Q: What is the target, and where does the binder sit?

A: It is a PUA domain-containing protein from a Mycobacterium species. The binder, a nanobody, is modelled against a helix, a strand and nearby loops. Every structure and binding outcome here is computed, not measured.

Q: Here is the target sequence: MRYAAEAAGSLTLDEGAVRAVVAQRRSLLAAGITTISGRFYAGDVVELRGPDATMVARGVVAYDATELATMMGRSTTDLPGELRRPAVHADDLVAVQPAK

And the starting nanobody, numbered sequentially rather than by an antibody scheme: QVQLQESGGGLVQAGGSLRLSCAASGTDFDPDVTGWYRQAPGKEREFVAAIIDRRRILYADSVKGRFTISRDNAKNTVYLQMNSLKPEDTAVYYCAVYPMGEEVIVGVNYWGQGTQVTVSS

Co-folded model of the target and the binder:
């Protein structure tokens, strides 16, 4: 189970991306990422955090951290085809259940 | 803090060439990711080119074969050689660097002020 692995880093999401991932169960697009932390590679497990730094999900990232840096944030168009897929596919997301 | 200064923009006829420079200042500056982006009036900012992990190079499909990104580490400078320019290349060009680390990597990207490129037909 991939989401049981220790996280290799984290992504901070804007409010819209949190709603898309958590409430709507959609894939995370790079445009919704505001911060990248850690040096990770495609296939690694990362934490997804809301703007308040609260972890809202874990997921398997489709890109290296350095690739995401070139594509994150709104309005990054004309990317080469290999970079047009979601940052985390919906099937690779696990929402965090509250402790207690 | 890293500061970025773009230069080399200007007015050029279609088919011409320009070389943009992005000079970076800051102690121990060695970014893992360096990129060029552009924004035309009324359009969203778009990706142009990047050097990833100091060696892997990516280009937007619209510029591939015409533009070349390169880096001179001794001068802390990134270049964009633009050949065979088209009116569609008219935009403000921005460089950006992402000094990726292990604790806090990228929350505030360092961007230059931009340099205008205008390609007349």
């Amino acid at each position: 189970m991939r989401y049981a692995a220790e996280a290799a880093g984290s992504l901070t999401l804007d409010e819209g991306a949190v709603r898309a991932v958590v409430a709507q169960r959609r894939s995370l697009l790079a445009a919704g990422i505001t911060t990248i932390s850690g040096r990770f590679y495609a296939g690694d497990v990362v934490e997804l955090r809301g703007p308040d730094a609260t972890m809202v999900a874990r997921g398997v990232v489709a890109y290296d951290a350095t690739e995401l840096a070139t594509m994150m944030g709104r309005s990054t168009t004309d990317l080469p085809g290999e970079l047009r897929r979601p940052a985390v596919h919906a099937d690779d997301l696990v929402a965090v259940q509250p402790a207690k | 803090q890293v500061q970025l200064q773009e230069s080399g923009g200007g007015l050029v006829q279609a088919g011409g060439s320009l070389r943009l420079s992005c000079a970076a200042s800051g102690t121990d500056f060695d970014p893992d990711v360096t990129g060029w982006y552009r924004q035309a009036p009324g359009k969203e900012r778009e990706f142009v080119a990047a050097i990833i992990d100091r060696r892997r190079i990516l280009y937007a499909d619209s510029v591939k074969g015409r533009f070349t990104i390169s880096r001179d580490n001794a001068k802390n400078t990134v270049y964009l050689q633009m050949n065979s320019l088209k009116p569609e290349d008219t935009a403000v060009y921005y460089c950006a660097v992402y000094p990726m680390g292990e604790e806090v990597i990228v929350g505030v990207n360092y961007w230059g002020q931009g340099t205008q490129v205008t390609v007349s037909s």

What holds them together?

A: Binder V33, A50, I52, Y98 and M100 cover the target's helix region, from A65 to T70. Salt bridges link binder D32 to target R39, R56 to target E67 and E82, and D61 to target R84. In CDR3, V106 shares a backbone hydrogen bond with target I36.

Q: How does the first trial, L58K+G101N+G107K, fare?

A: It is predicted to bind much worse. In CDR2, L58 rests against target L83, while the CDR3 glycines contribute little contact. The variant cannot be placed reliably, but lysine may be a poor partner for that hydrophobic leucine.

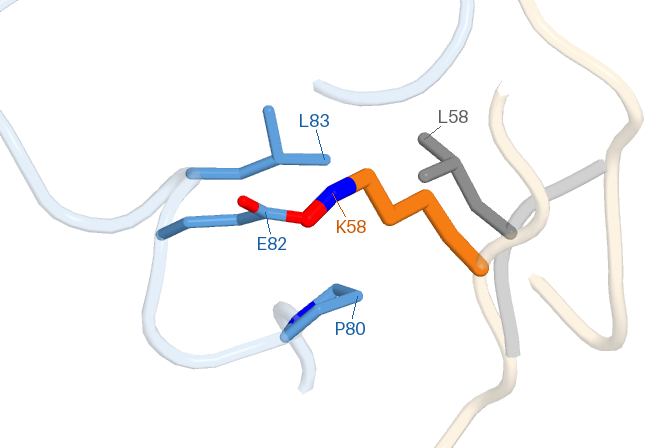
L58K near target P80, E82 and L83, with the old side chain gray, the new one orange and target residues blue. Here and below, any dashes link polar atoms that lie close in one sampled model; the text follows the consensus of the predictions, so the two can differ.

Q: What about D53G+I105L+V106I?

A: These changes are predicted to be harmful. Glycine removes the CDR2 side chain that hydrogen-bonds to target T66, and the other two alter CDR3 beside target I36. With no dependable pose, the cause stays open.

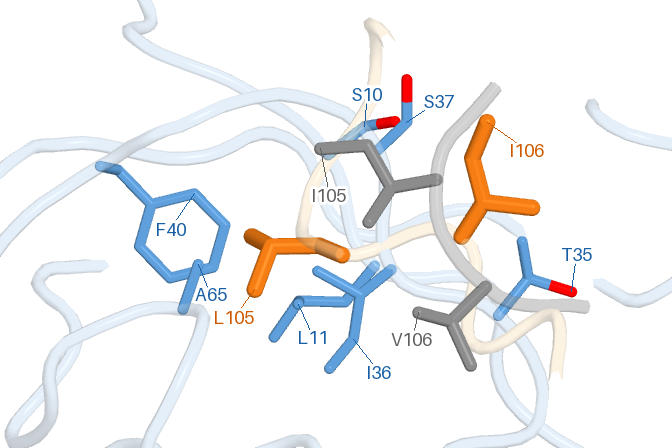
I105L+V106I near target T35, I36 and S37, overlaid on the earlier pose.

Q: And I52R+V106L+G107D?

A: Predicted binding is far worse. Binder I52 lies against target T66, E67 and T70, where a long, charged arginine may fit badly. The new contacts are uncertain, and the other changes could share the blame.

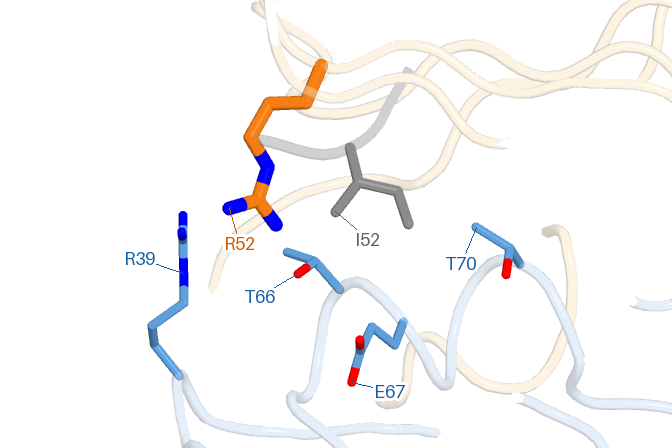
I52R near target T66, E67 and T70, overlaid on the earlier pose.

Q: What does Y59R+G101N+I105L+G107D do?

A: It is predicted to be harmless but no gain, so the start remains the current lead. Binder R59 grazes target P80 as tyrosine did, L105 settles against target T35, and N101 and D107 find no stable partner. The pose shifts: binder Y37 gains contact with target R74, while D53 loses its hydrogen bond to target T66. Such gains and losses may cancel.

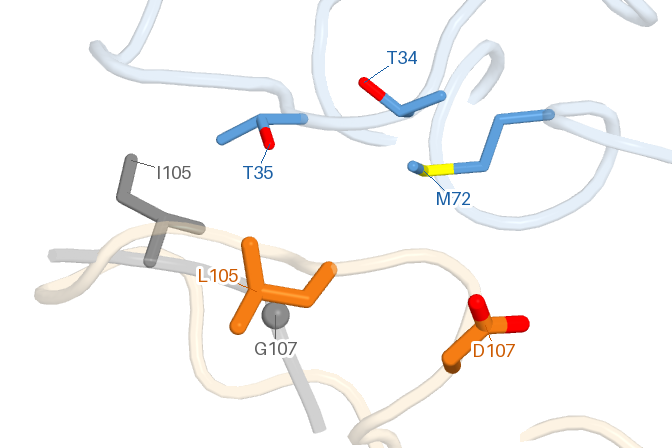
I105L+G107D near target T34, T35 and M72, with the old binder overlaid on the new pose.

Q: How about D53G+Y98W+E102D?

A: This set is predicted to be very harmful, and its placement is unclear. Binder D53 again gives up the side chain facing target T66, and tryptophan may crowd target A69, where Y98 sat. Binder E102 had no lasting contact to lose.

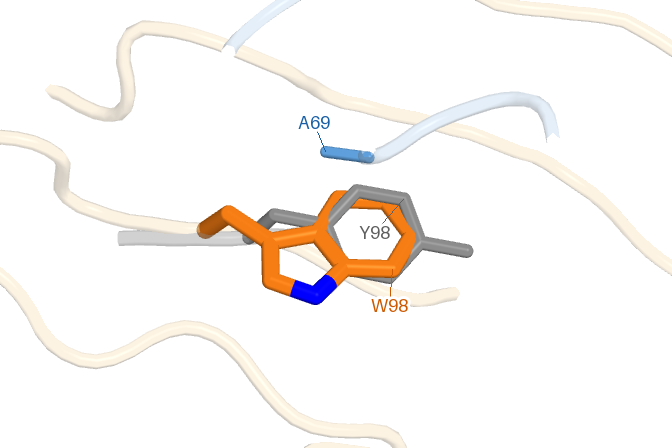
Y98W beside target A69.

Q: And D32Y+I105Y+V106T?

A: The variant is predicted to bind much worse. Tyrosine removes the CDR1 charge that pairs with target R39, a plausible cost. CDR3 also gains bulk and polarity near target I36, and no trustworthy pose separates these effects.

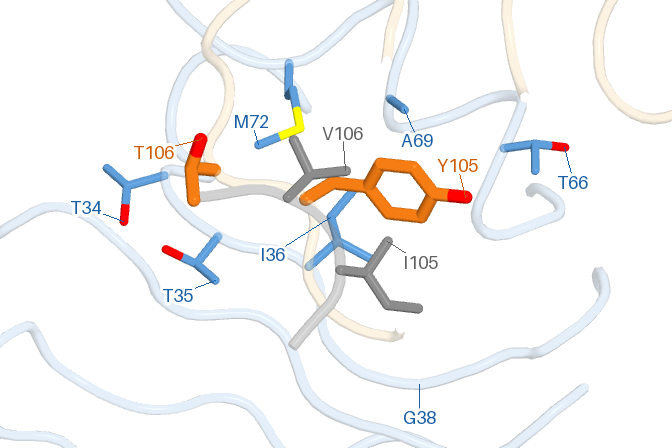
I105Y+V106T near target T35, I36 and M72.

Q: What happens with V33Q+A50N+E103T?

A: Binding is predicted to be far worse. Binder V33 and A50 touch target T66 and T70 respectively, whereas E103 only skims target S37. The new arrangement is unresolved, but larger polar amides may not fit so close to the helix.

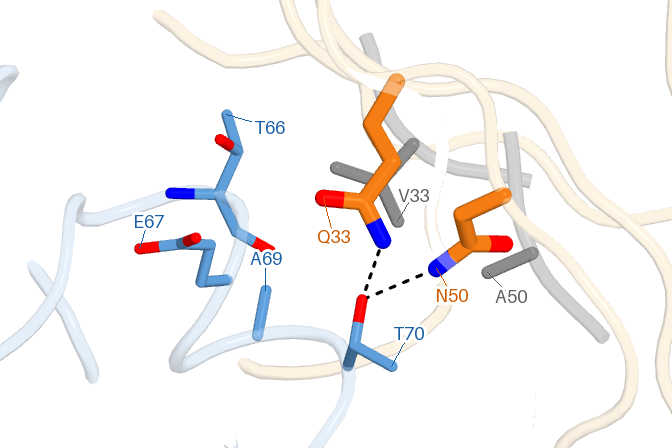
V33Q+A50N near target T66, E67 and T70.

Q: And V33T+E103Q+G107V?

A: This too is predicted to be very harmful, leaving no reliable pose. Threonine keeps valine's shape but brings a hydroxyl to the contact with target T66. Valine at binder position 107 may restrict the backbone near target T34 and T35.

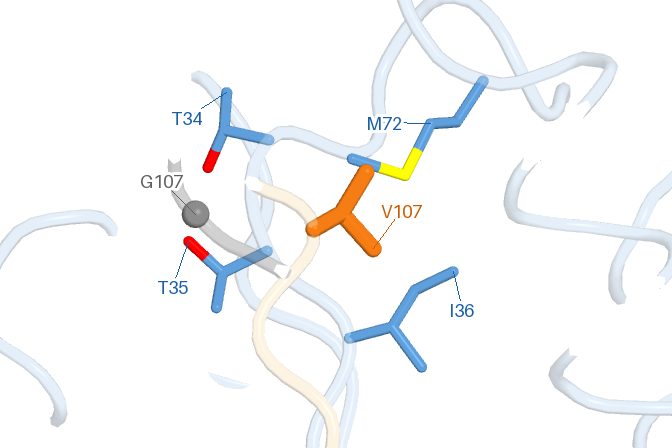
G107V near target T34, T35 and I36, overlaid on the earlier pose.

Q: What comes of I52H+R56H+G101K?

A: It is predicted to bind far worse. Histidine is mostly neutral, so it probably cannot replace binder R56's salt bridges to target E67 and E82. The binder also loses I52's aliphatic surface against the helix. Where the new side chains land is unknown.

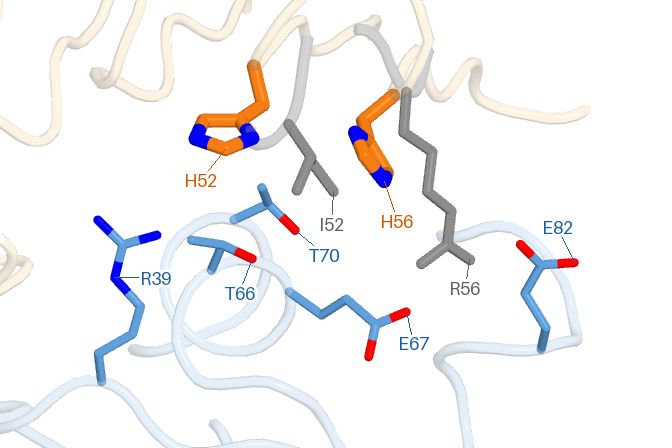
I52H+R56H near target E67, T70 and E82, overlaid on the earlier pose.

Q: How does D32V+Y98T+M100W do?

A: The changes are predicted to be strongly harmful. They remove the acid facing target R39, shrink the side chain on target A69, and put a bulky ring where methionine met target A65 and T66. Any could matter, as the variant has no clear placement.

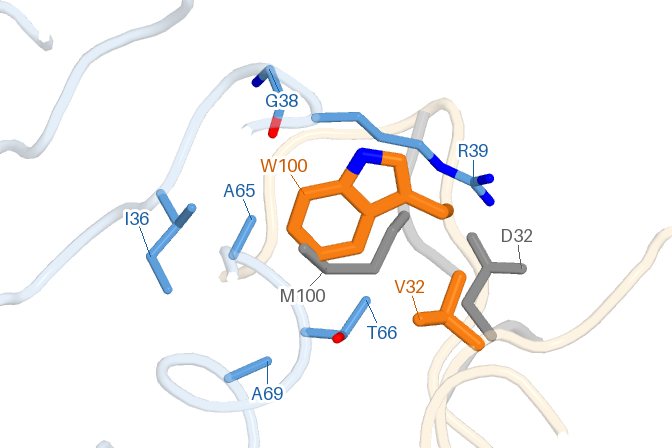
D32V+M100W near target R39, A65 and T66.

Q: And I52Q+D53L+Y59L+Y98G?

A: Much worse binding is predicted. Binder I52, D53 and Y98 all touch the target helix, while Y59 only brushes target P80. The new contacts cannot be read, but disturbing so much helix coverage at once is a likely cost.

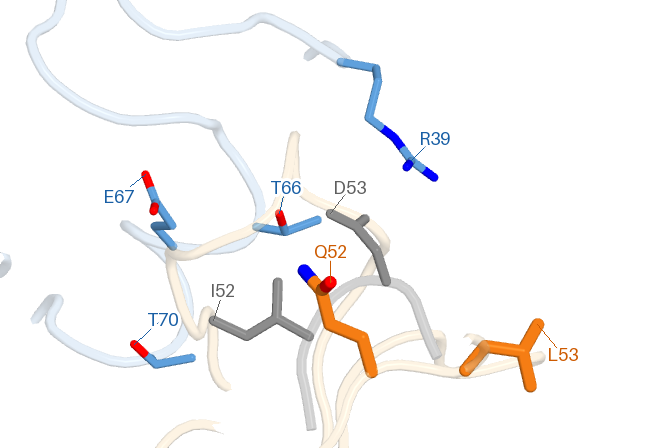
I52Q+D53L near target T66, E67 and T70, overlaid on the earlier pose.

Q: What about P99I+M100I+I105L+N109M?

A: This is predicted to be helpful and becomes the current lead. Binder residue 100 moves from target A65 and T66 to lie against target R39. Binder L105 forms a backbone hydrogen bond with target G38, where isoleucine only grazed the strand, and the unchanged G107 gains one with target I36. Binder I99 has no stable contact, and M109 just reaches target A69. Removing proline may free CDR3 to pair with the strand, though no change is isolated.

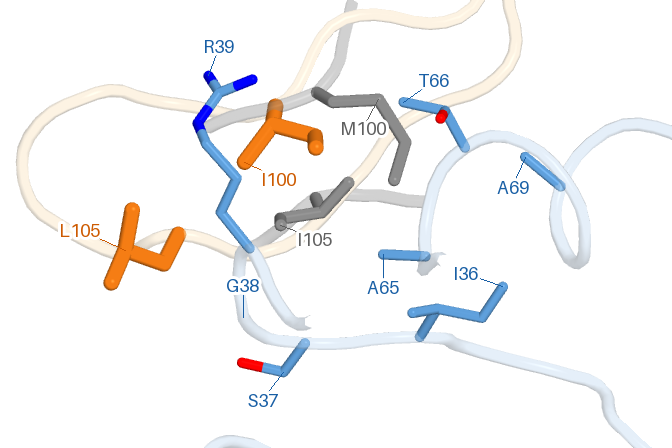
M100I+I105L near target I36, G38 and R39.

Q: How does D30S+Y98F+V104T compare with that?

A: It is predicted to bind better, and all three changes join the current lead. Binder F98 keeps tyrosine's contact with target A69 and adds target I36, suggesting that this nonpolar patch suits a ring without a hydroxyl. Binder S30 and T104 make no lasting contact, though indirect effects are possible.

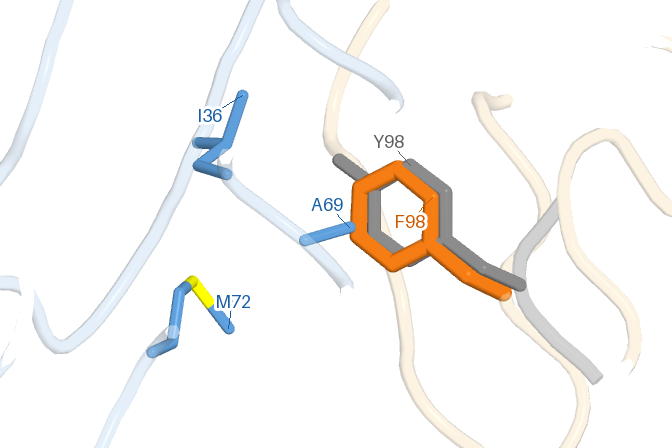
Y98F near target I36, A69 and M72.

Q: And R54E+E103V+V106I?

A: The predicted effect is neutral, so the current lead stays. Binder positions 54 and 103 lack stable partners before and after. Residue 106 by now only skims the target strand, as valine or isoleucine. Binder L105 gains a backbone hydrogen bond to target S37, perhaps offsetting D53's lost contacts with target T66.

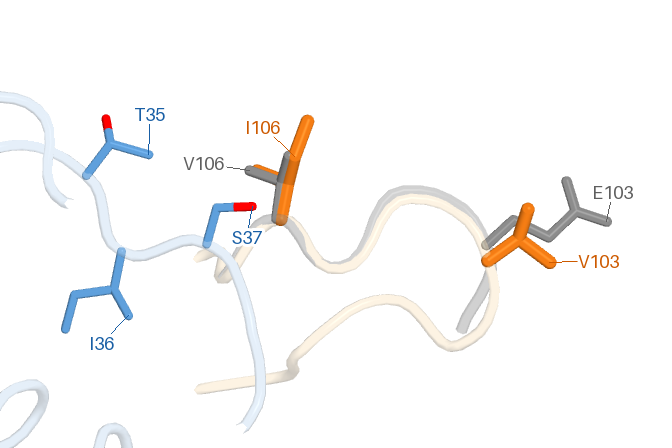
E103V+V106I near target T35, I36 and S37.

Q: What does G101D+E102D+V106I do?

A: It is predicted to be harmless, with no advantage, and is not kept. Binder D102 forms a salt bridge with target R39 that glutamate lacked, and L105 again bonds to target S37. Binder D101 stays unengaged and I106 marginal. The contacts do not explain the lack of gain.

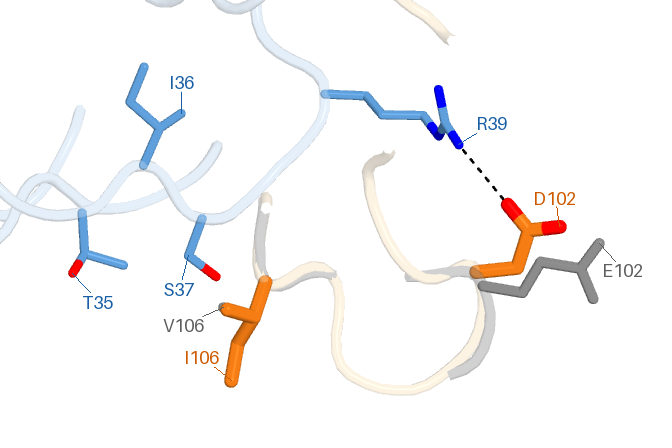
E102D+V106I near target I36, S37 and R39.

Q: And L58G+Y59L+G107V+M109I?

A: This variant is predicted to bind much worse and cannot be placed with confidence. Glycine strips away the side chain resting on target L83, and valine may distort binder G107's backbone bond to target I36. Binder Y59 and M109 had only glancing contacts.

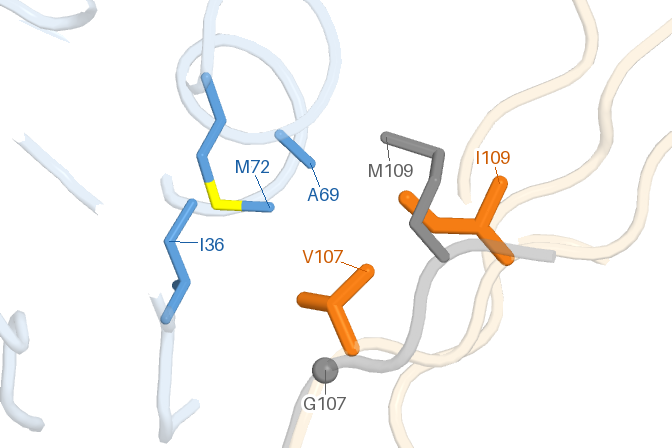
G107V+M109I near target I36, A69 and M72.

Q: Which design is best overall?

A: The one carrying D30S+Y98F+P99I+M100I+V104T+I105L+N109M. It is predicted to bind far better than the start, with moderate confidence in its modelled interface.

Its sequence is: QVQLQESGGGLVQAGGSLRLSCAASGTDFSPDVTGWYRQAPGKEREFVAAIIDRRRILYADSVKGRFTISRDNAKNTVYLQMNSLKPEDTAVYYCAVFIIGEETLVGVMYWGQGTQVTVSS

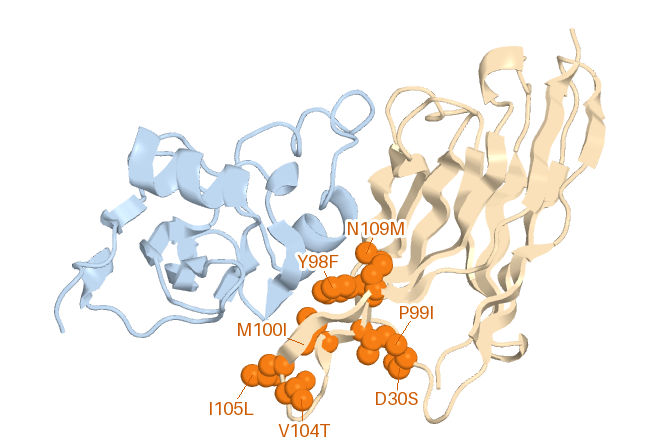
The final complex, with the target pale blue, the binder pale orange and side chains that differ from the start as orange spheres.

Q: What does this target want from a binder?

A: The predictions favor nonpolar cover for the target helix, from binder V33, I52 and F98, and for the following loop, from F47 and L58. They favor complementary charges around it: binder D32 for target R39, R56 for target E67 and E82, and framework E44 and D61 for target R74 and R84. In CDR3, they favor an aliphatic I100 against target R39 and backbone pairing of L105 and G107 with target G38 and I36.

They disfavor sets that remove the binder's charge at 32 or 56, put polar residues at 33 or 52, replace L58, or enlarge or remove the ring at 98. Because changes come in groups, these single-position preferences remain inferences.